# Mutating a nanobody against an HPr family phosphocarrier protein

The nanobody covers the amino-terminal strand of its target, an HPr family phosphocarrier protein from Cystobacterineae, along with the adjoining sheet face and part of a helix.

Target sequence: MSSESAESEFTILNQLGLHARAAAQLVQLANRCKCDVTLKTDSDDSESVNGKSIMGVLMLAAAQGQVLTVSAVGPGAADCVREIGELIANRFGEAQ

Starting nanobody: QVQLQESGGGLVQAGGSLRLSCAASGNTFRLGYMGWYRQAPGKERELVASILGTGLTNYADSVKGRFTISRDNAKNTVYLQMNSLKPEDTAVYYCAARDILRGRVVDYGTLDGDYWGQGTQVTVSS

Predicted complex (target, then binder):
């Protein structure tokens, strides 16, 4: 098996979106994954960013209600995407 | 319904180059993954290169550094630039694509696509 890859779309649910604390949690999770992780929002001028880069993730400026596309290539890609999705679904641990 | 049409195959001398194209038509707004697979006579179909919805790419070890996958989202077309071709690259090349899902992980693994082209022959002579 020469490739492992996975992706999904998730809606940002927390009120503050991908602000500093939420971005840090996403980056920490992505860095625990051995696969490459790439993120993109649904904005018109969106550029893809490295999910393991705090600067990249912050520059996405993903807001509540936006759709985040998460792609992963490498070992554990599917589990990585699933875990990121769970973090988003849990509002990054924020009450709102 | 998505239809995929490959083009760009042909006969080329070893060391040469070819550029394959795969145009997607139909209900293409949900396409995330697009990729190229190849099958030589008597062998199993194998992944060559793929490009995901974010633009993240994946290559088989045998083609790294020689092949480049790219995607023009406005045209719903994926390209495979094949440089430094070798006789062992001789195969039928198939374009494949898959829809991306909201809230559900699509695990591509070694799994093929939801949609497939008819294939285009690439023959590399020595």
């Amino acid at each position: 098996m020469s490739s492992e890859s996975a992706e999904s779309e998730f809606t940002i649910l927390n009120q503050l979106g991908l602000h500093a604390r939420a971005a840090a949690q996403l980056v920490q999770l992505a860095n625990r994954c051995k696969c490459d992780v790439t993120l993109k929002t649904d904005s018109d001028d969106s550029e893809s960013v490295n999910g393991k880069s705090i600067m990249g993730v912050l520059m996405l400026a993903a807001a509540q209600g936006q759709v985040l596309t998460v792609s992963a290539v490498g070992p554990g890609a599917a589990d990585c995407v699933r875990e990121i999705g769970e973090l988003i679904a849990n509002r990054f641990g924020e009450a709102q | 319904q998505v239809q995929l049409q490959e083009s760009g195959g042909g006969l080329v001398q070893a060391g040469g180059s070819l550029r394959l194209s795969c145009a997607a038509s139909g209900n293409t707004f949900r396409l995330g993954y697009m990729g190229w697979y190849r099958q030589a006579p008597g062998k199993e179909r194998e992944l060559v290169a793929s490009i995901l919805g974010t633009g993240l790419t994946n290559y088989a070890d045998s083609v790294k550094g020689r092949f480049t996958i790219s995607r023009d989202n406005a045209k719903n077309t994926v390209y495979l630039q094949m440089n430094s071709l070798k006789p062992e690259d001789t195969a039928v090349y198939y374009c494949a694509a898959r829809d991306i899902l909201r809230g559900r992980v699509v695990d591509y693994g070694t799994l093929d696509g939801d949609y497939w082209g008819q294939g285009t022959q690439v023959t590399v002579s020595s």

All structures and effects described here are model predictions, untested by experiment. Numbering runs sequentially along each chain, and residues belong to the nanobody unless labelled as the target's. Each mutant is made from, and compared with, the reference: the best design so far.

## Thr57 to Tyr, Ile100 to Tyr, Tyr108 to His

Predicted affinity after these mutations stands far below that of the reference, the starting nanobody. The model cannot place the mutant reliably. In the reference, Thr57 is peripheral, while Ile100 and Tyr108 of CDR3 lie along the target's first strand. Histidine may be too short to reproduce the tyrosine's hydrogen bond to target Glu7.

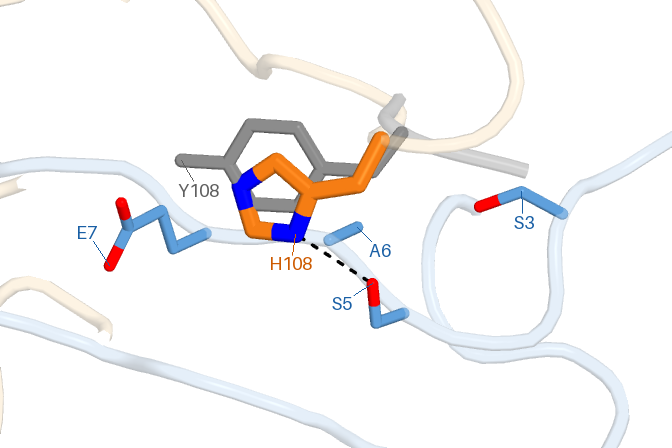
Tyr108 to His near target Ser5, Ala6 and Glu7, with the old side chain gray, the new one orange and target residues blue. Throughout, dashed lines are the polar contacts of just the one model drawn; a bond that most other predictions lack is treated as absent in the text.

## Thr54 to Val, Arg102 to Gln, Tyr108 to His

These mutations likely make the nanobody a much looser binder, and its position becomes uncertain. Valine mimics the shape of Thr54 in CDR2 but lacks the hydroxyl that bonds to target Ser71. Glutamine cannot keep the salt bridge from Arg102 to target Glu9. Either loss could add to any cost of His108.

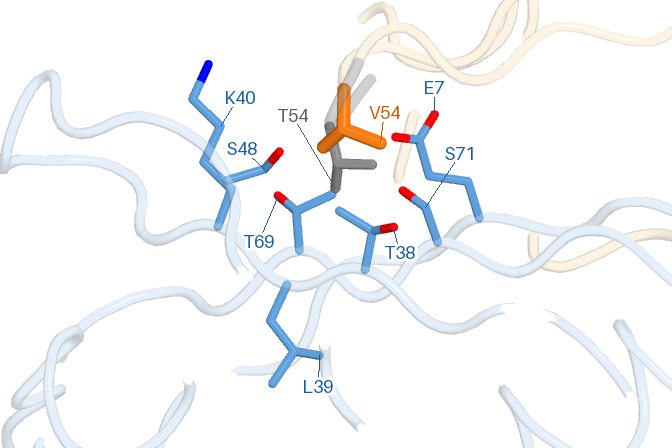
Thr54 to Val among target Thr38, Lys40, Ser48 and Ser71.

## Thr54 to Tyr, Leu56 to Met, Arg102 to Tyr

The model expects binding to fall sharply and finds no dependable arrangement. Thr54 normally nestles among target Thr38, Leu39, Lys40, Thr69 and Ser71, where an aromatic ring may not fit. Its neighbor Leu56 becomes more flexible as methionine, and position 102 again loses its charge.

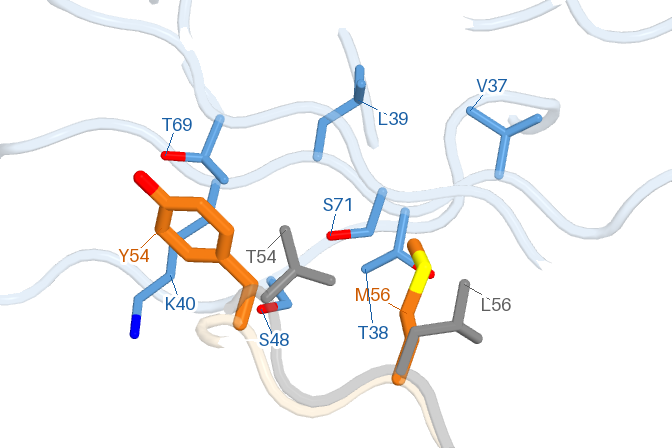
Thr54 to Tyr and Leu56 to Met, overlaid on the reference pose near target Thr38, Lys40 and Ser71.

## Leu52 to Arg, Leu56 to Tyr, Leu101 to Ala

With these mutations, the predicted complex forms much less readily, and its geometry is unresolved. Leu52 and Leu56 cover the sheet around target Ser71 and Val73, so a long charged side chain and a ring may disturb a close fit. Leu101 bonds through its backbone, which alanine could in principle preserve.

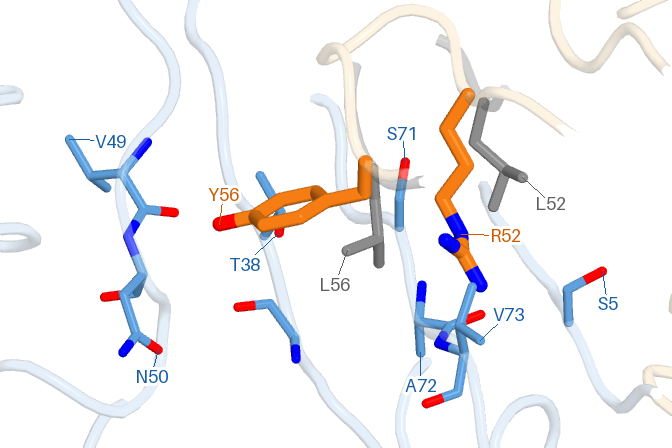
Leu52 to Arg and Leu56 to Tyr, overlaid on the reference pose near target Thr38, Ser71 and Val73.

## Ile100 to Lys, Val105 to Leu, Gly109 to Tyr

For predicted binding, this combination is strongly detrimental. Leu105 leaves the valine's site on the target helix, at Ala78, Val81 and Arg82, for target Phe10. Lys100 keeps only target Glu9, Tyr109 meets target Glu4, and Arg30 loses its salt bridge. These scattered changes suggest that the whole nanobody shifts.

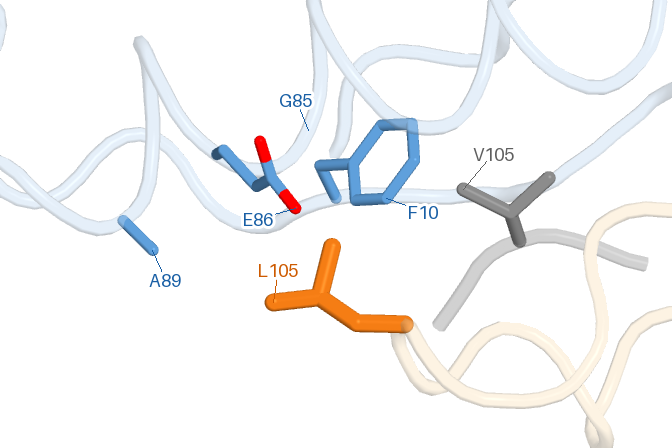
Val105 to Leu near target Phe10, Glu86 and Ala89, with the reference overlaid on the new pose.

## Gly53 to Ala, Arg104 to Thr, Thr110 to Asn

Predicted affinity after these mutations stands above that of the reference. Ala53 and Thr104 retain their predecessors' backbone hydrogen bonds to target Glu7 and Ser8, respectively, while Asn110 gives up a faint contact with target Met1. Alanine might steady CDR2, but the contacts do not explain the gain. All three mutations are carried into the new reference.

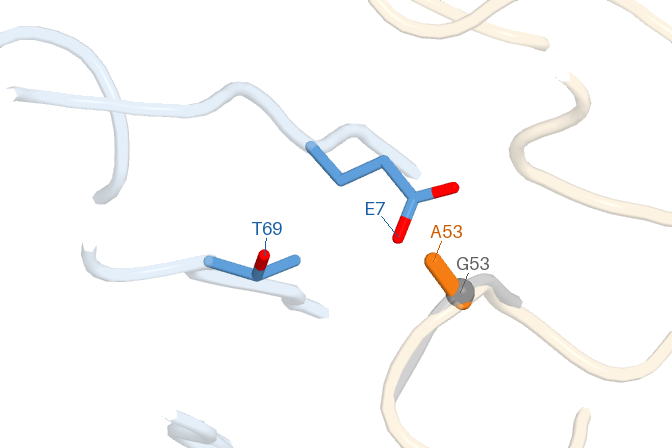
Gly53 to Ala beside target Glu7 and Thr69.

## Ile100 to Leu, Val105 to Ile, Asp107 to Pro

This set likely makes the nanobody a much looser binder. Each new side chain keeps its partners, and Ile105 adds target Phe10. However, the backbone bonds from Leu101 to target Glu9 and from Val106 to target Glu7 disappear. Proline restricts backbone geometry and may pull CDR3 out of line with the target strand.

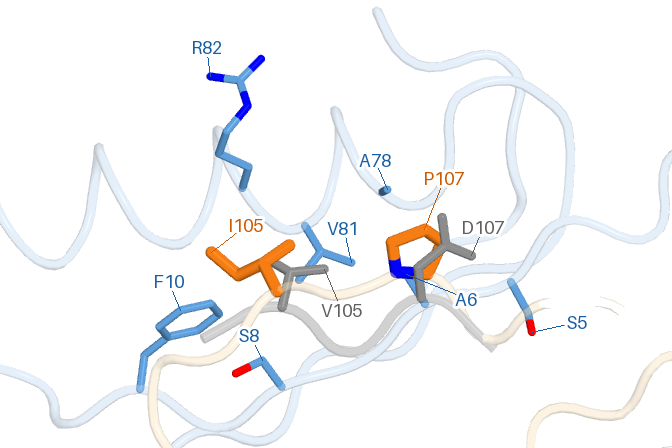
Val105 to Ile and Asp107 to Pro near target Phe10, Ala78, Val81 and Arg82.

## Leu31 to Ile, Leu52 to Ile, Gly109 to Ser

The model expects binding to fall steeply. Position 31 stays off the interface and Ser109 only grazes it. Ile52 lacks the leucine's contacts with target Ser5 and Val73, while Thr54 loses target Leu39 and Lys40. Branching closer to the backbone may change how CDR2 sits.

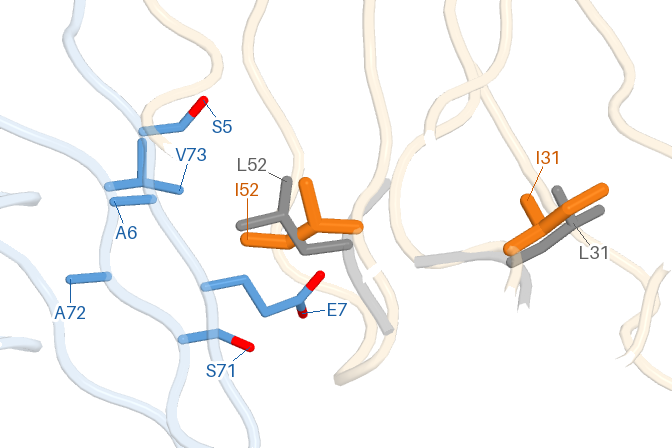
Leu52 to Ile and Leu31 to Ile, with target Ser5, Glu7, Ser71 and Val73.

## Ile100 to Leu, Arg102 to Pro, Val106 to Pro

Upon these mutations, the modelled complex forms less readily. Leu100 keeps the isoleucine's partners, but Pro102 forfeits both the salt bridge to target Glu9 and contact with target Val67. Pro106, which has no amide hydrogen, loses the backbone bond to target Glu7. Tyr108 loses its hydrogen bonds too, suggesting that the disturbance spreads along the loop.

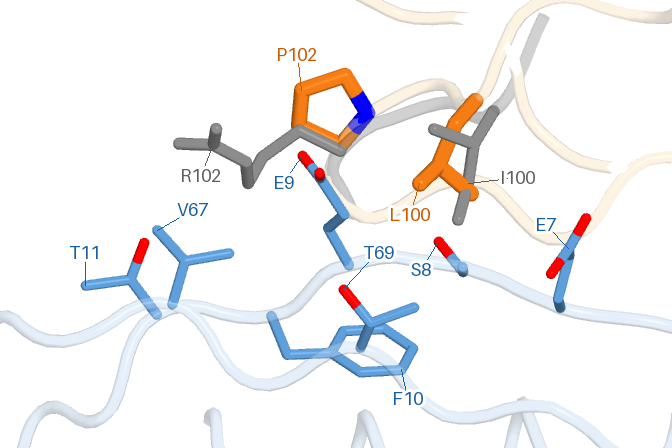
Ile100 to Leu and Arg102 to Pro near target Glu7, Glu9 and Val67.

## Tyr33 to Asp, Ala53 to Ile, Asn58 to Phe

These mutations are predicted to be highly detrimental, leaving no trustworthy binding orientation. Positions 33 and 53 both lie by target Glu7, which aspartate could repel and isoleucine could crowd. Phenylalanine also replaces a small polar side chain beside target Val73.

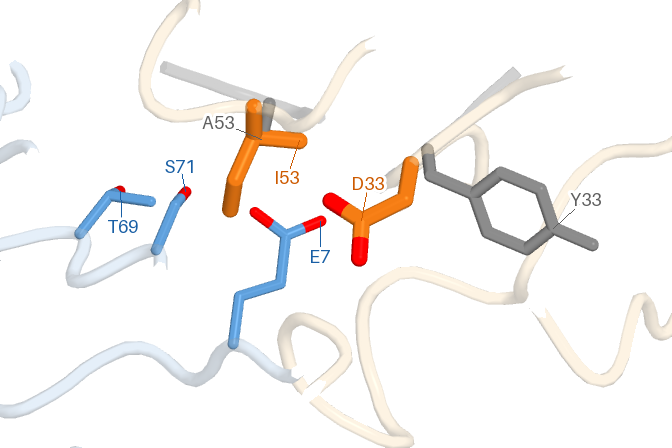
Ala53 to Ile and Tyr33 to Asp, overlaid on the reference pose near target Glu7, Thr69 and Ser71.

## Gly32 to Ala, Leu52 to Asn, Tyr108 to Gly

Predicted affinity stands far below that of the reference, and the mutant's placement is unclear. Asparagine makes a hydrophobic contact with the sheet polar, while glycine removes the ring covering target Ser5 through Glu7. Gly32 is marginal to the interface but may help shape CDR1.

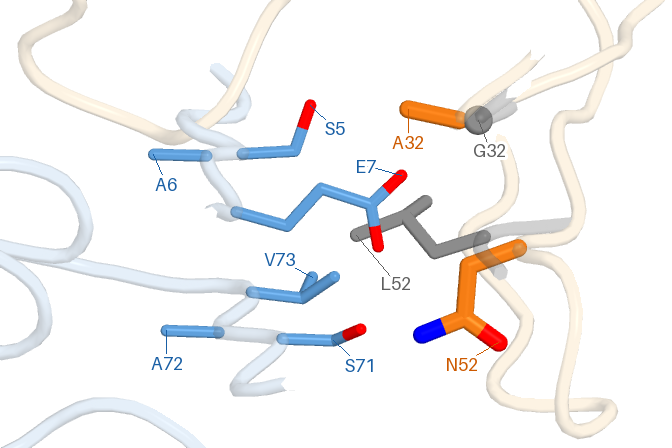
Leu52 to Asn and Gly32 to Ala, overlaid on the reference pose near target Glu7, Ser71 and Val73.

## Tyr33 to Phe, Gly109 to Ser, Asp114 to Phe

These mutations likely make the nanobody a tighter binder. Phe33 lacks the former backbone bond to target Glu7, Ser109 brushes target Ser5 as glycine did, and position 114 remains off the interface. Removing an aspartate might favor this acidic surface, but no new contact accounts for the improvement. This mutant becomes the reference.

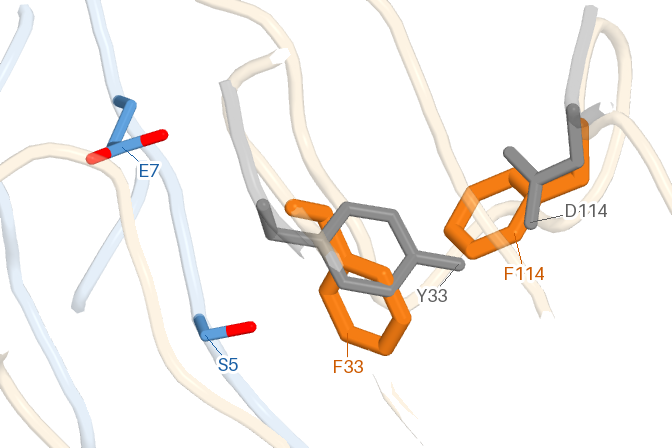
Tyr33 to Phe and Asp114 to Phe, with target Ser5 and Glu7.

## Ala53 to Ile, Ile100 to Asp, Asp107 to Gly

The model expects binding to fall substantially. Ile53 adds contact with target Glu7, but its neighbor Thr54 loses target Leu39 and Lys40. Asp100 withdraws from the strand, plausibly repelled by target Glu7 and Glu9, and Gly107 no longer reaches target Ala78.

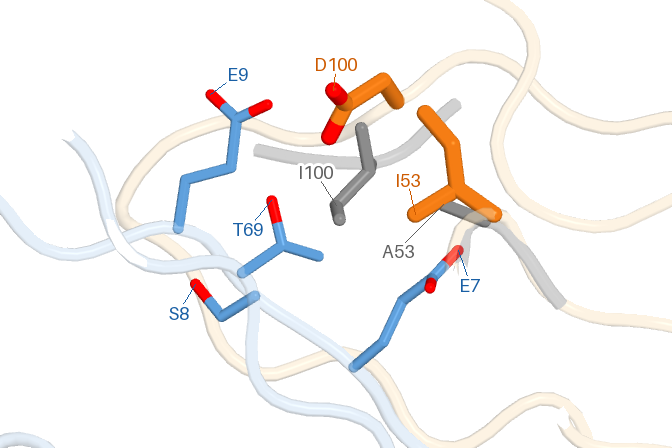
Ala53 to Ile and Ile100 to Asp near target Glu7, Ser8 and Glu9.

## Ala53 to Gly, Asp99 to Pro, Thr104 to Arg

With these mutations, the predicted complex forms about as readily, so the reference stays. Positions 53 and 104 regain their original residues and keep their backbone bonds, while position 99 still has no lasting target contact. Neither Ala53 nor Thr104 appears essential, although Pro99 could mask a small cost.

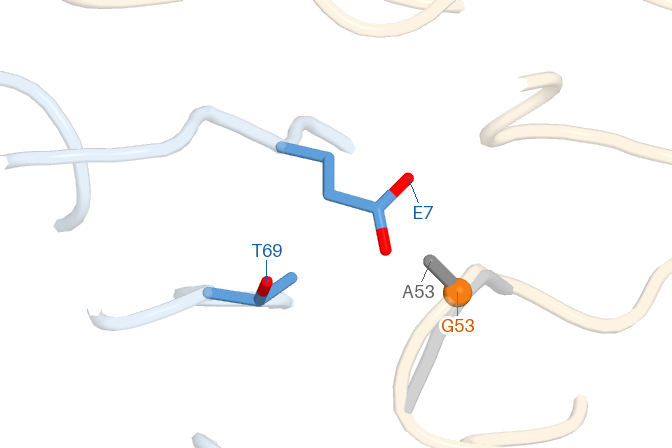
Ala53 to Gly beside target Glu7 and Thr69.

## Arg30 to Lys, Gly32 to His, Val106 to Glu

For predicted binding, these mutations are severely detrimental, and no credible complex emerges. Lysine preserves the charge that pairs with target Glu9. Histidine, however, adds bulk near target Glu7, and Glu106 places a like charge where valine bonds to that residue's backbone. Crowding and repulsion are both plausible.

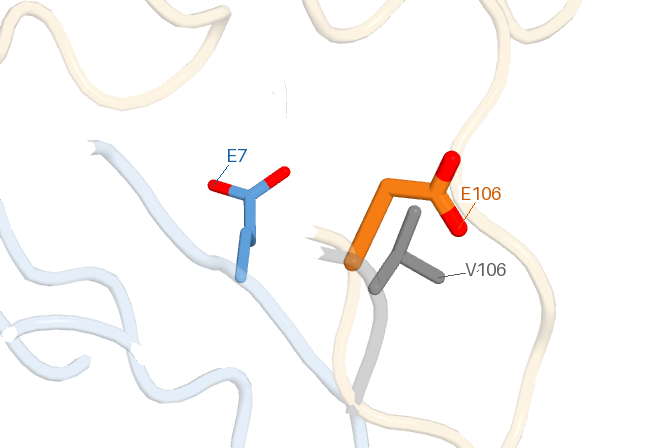
Val106 to Glu beside target Glu7.

## Arg30 to Glu, Thr104 to Asp, Val105 to Ile

Predicted affinity stands about level with that of the reference, which is retained. Glu30 abandons the salt bridge to target Glu9, so that pairing seems dispensable. Asp104 keeps the backbone bond to target Ser8, and Ile105 occupies the valine's helix site. This tolerance makes Ile105 a less likely cause of the earlier loss alongside Leu100 and Pro107.

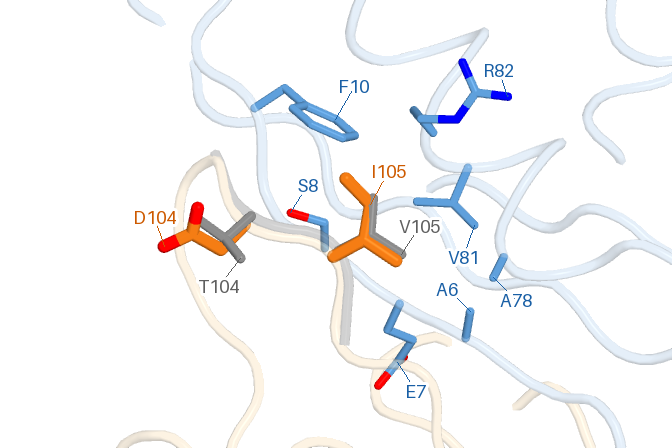
Val105 to Ile and Thr104 to Asp near target Ser8, Ala78, Val81 and Arg82.

## Gly32 to Lys, Asn58 to Tyr, Asp107 to Met

These mutations likely make the nanobody a far looser binder. Lys32 gains a salt bridge to target Glu9, Tyr58 trades a hydrogen bond to target Ser2 for contact with target Ser3 and Ser5, and Met107 keeps target Ala78. Ile100 and Tyr108 lose some grip on the strand, but the contacts hardly explain so large a drop.

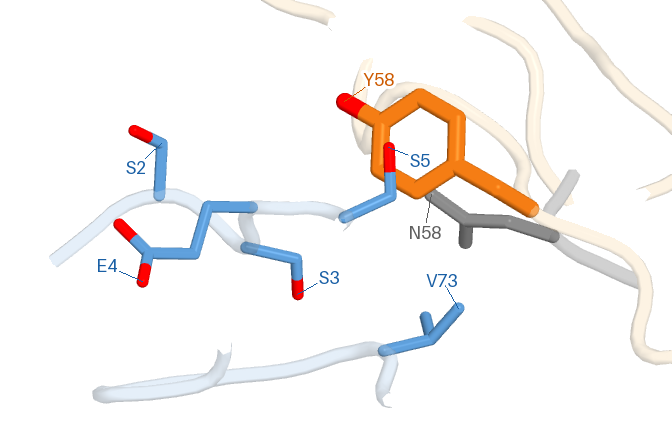
Asn58 to Tyr near target Ser2, Ser3, Ser5 and Val73.

## Leu56 to Val, Tyr59 to Thr, Ile100 to Arg

The model expects binding to hold, and the reference is unchanged. The shorter Val56 keeps target Thr38 and Val73 but loses target Asp36, Ser71 and Ala72. Thr59 only skims target Met1. Arg100 exchanges the isoleucine's packing for a salt bridge to target Glu9, which may offset the reduced coverage.

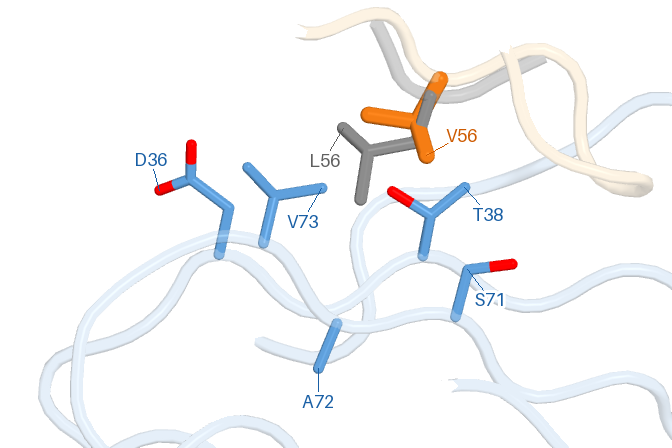
Leu56 to Val near target Asp36, Thr38, Ser71 and Val73.

## Leu52 to Ile, Tyr108 to Ser, Ser109 to Asn

Upon these mutations, the modelled complex forms far less readily. Ser108 bonds to target Ser5 but loses the tyrosine's contacts with target Ala6 and Glu7, and Asn109 stays peripheral. Ile52 keeps its partners, yet Thr54 again loses target Leu39 and Lys40. Both the missing ring and a displaced CDR2 may contribute.

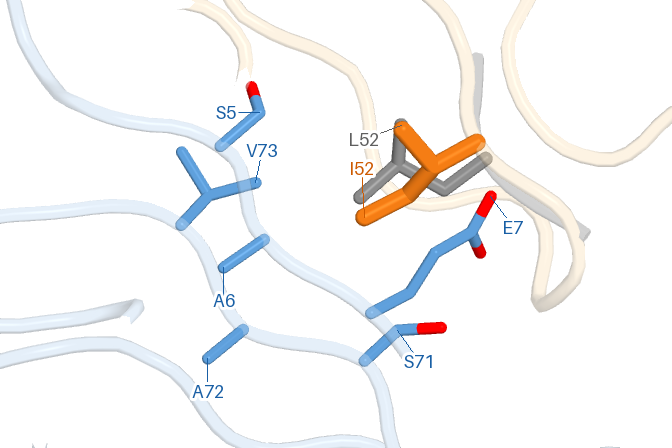
Leu52 to Ile near target Glu7, Ser71 and Val73.

## What this target wants from a binder

The best design carries Tyr33 to Phe, Gly53 to Ala, Arg104 to Thr, Gly109 to Ser, Thr110 to Asn and Asp114 to Phe. It is predicted to bind far better than the starting nanobody, with a confidently modelled interface.

Final nanobody: QVQLQESGGGLVQAGGSLRLSCAASGNTFRLGFMGWYRQAPGKERELVASILATGLTNYADSVKGRFTISRDNAKNTVYLQMNSLKPEDTAVYYCAARDILRGTVVDYSNLDGFYWGQGTQVTVSS

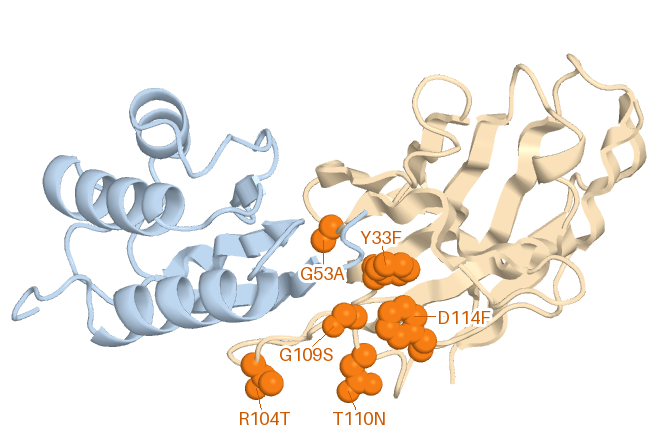
The final complex, with the target pale blue, the nanobody pale orange and side chains that differ from the start as orange spheres.

The predictions favor preserving the central contacts and varying their surroundings, although grouped mutations leave individual contributions uncertain. CDR3 should run along target Ser5 through Glu9, bonding through the backbone of positions 101, 103, 104, 106 and 108. The favored side chains are tyrosine at 108, arginine at 102 for target Glu9, isoleucine or arginine at 100, and valine or isoleucine at 105 against the helix. On the sheet, the model prefers leucine at 52, glycine or alanine at 53, threonine with its hydroxyl at 54, and a compact aliphatic residue at 56. Positions 30 and 104 appear permissive.

The predictions argue against proline at 102, 106 or 107, acidic residues at 33, 100 or 106, bulky groups at 53, 54 or 58, and replacing Gly32.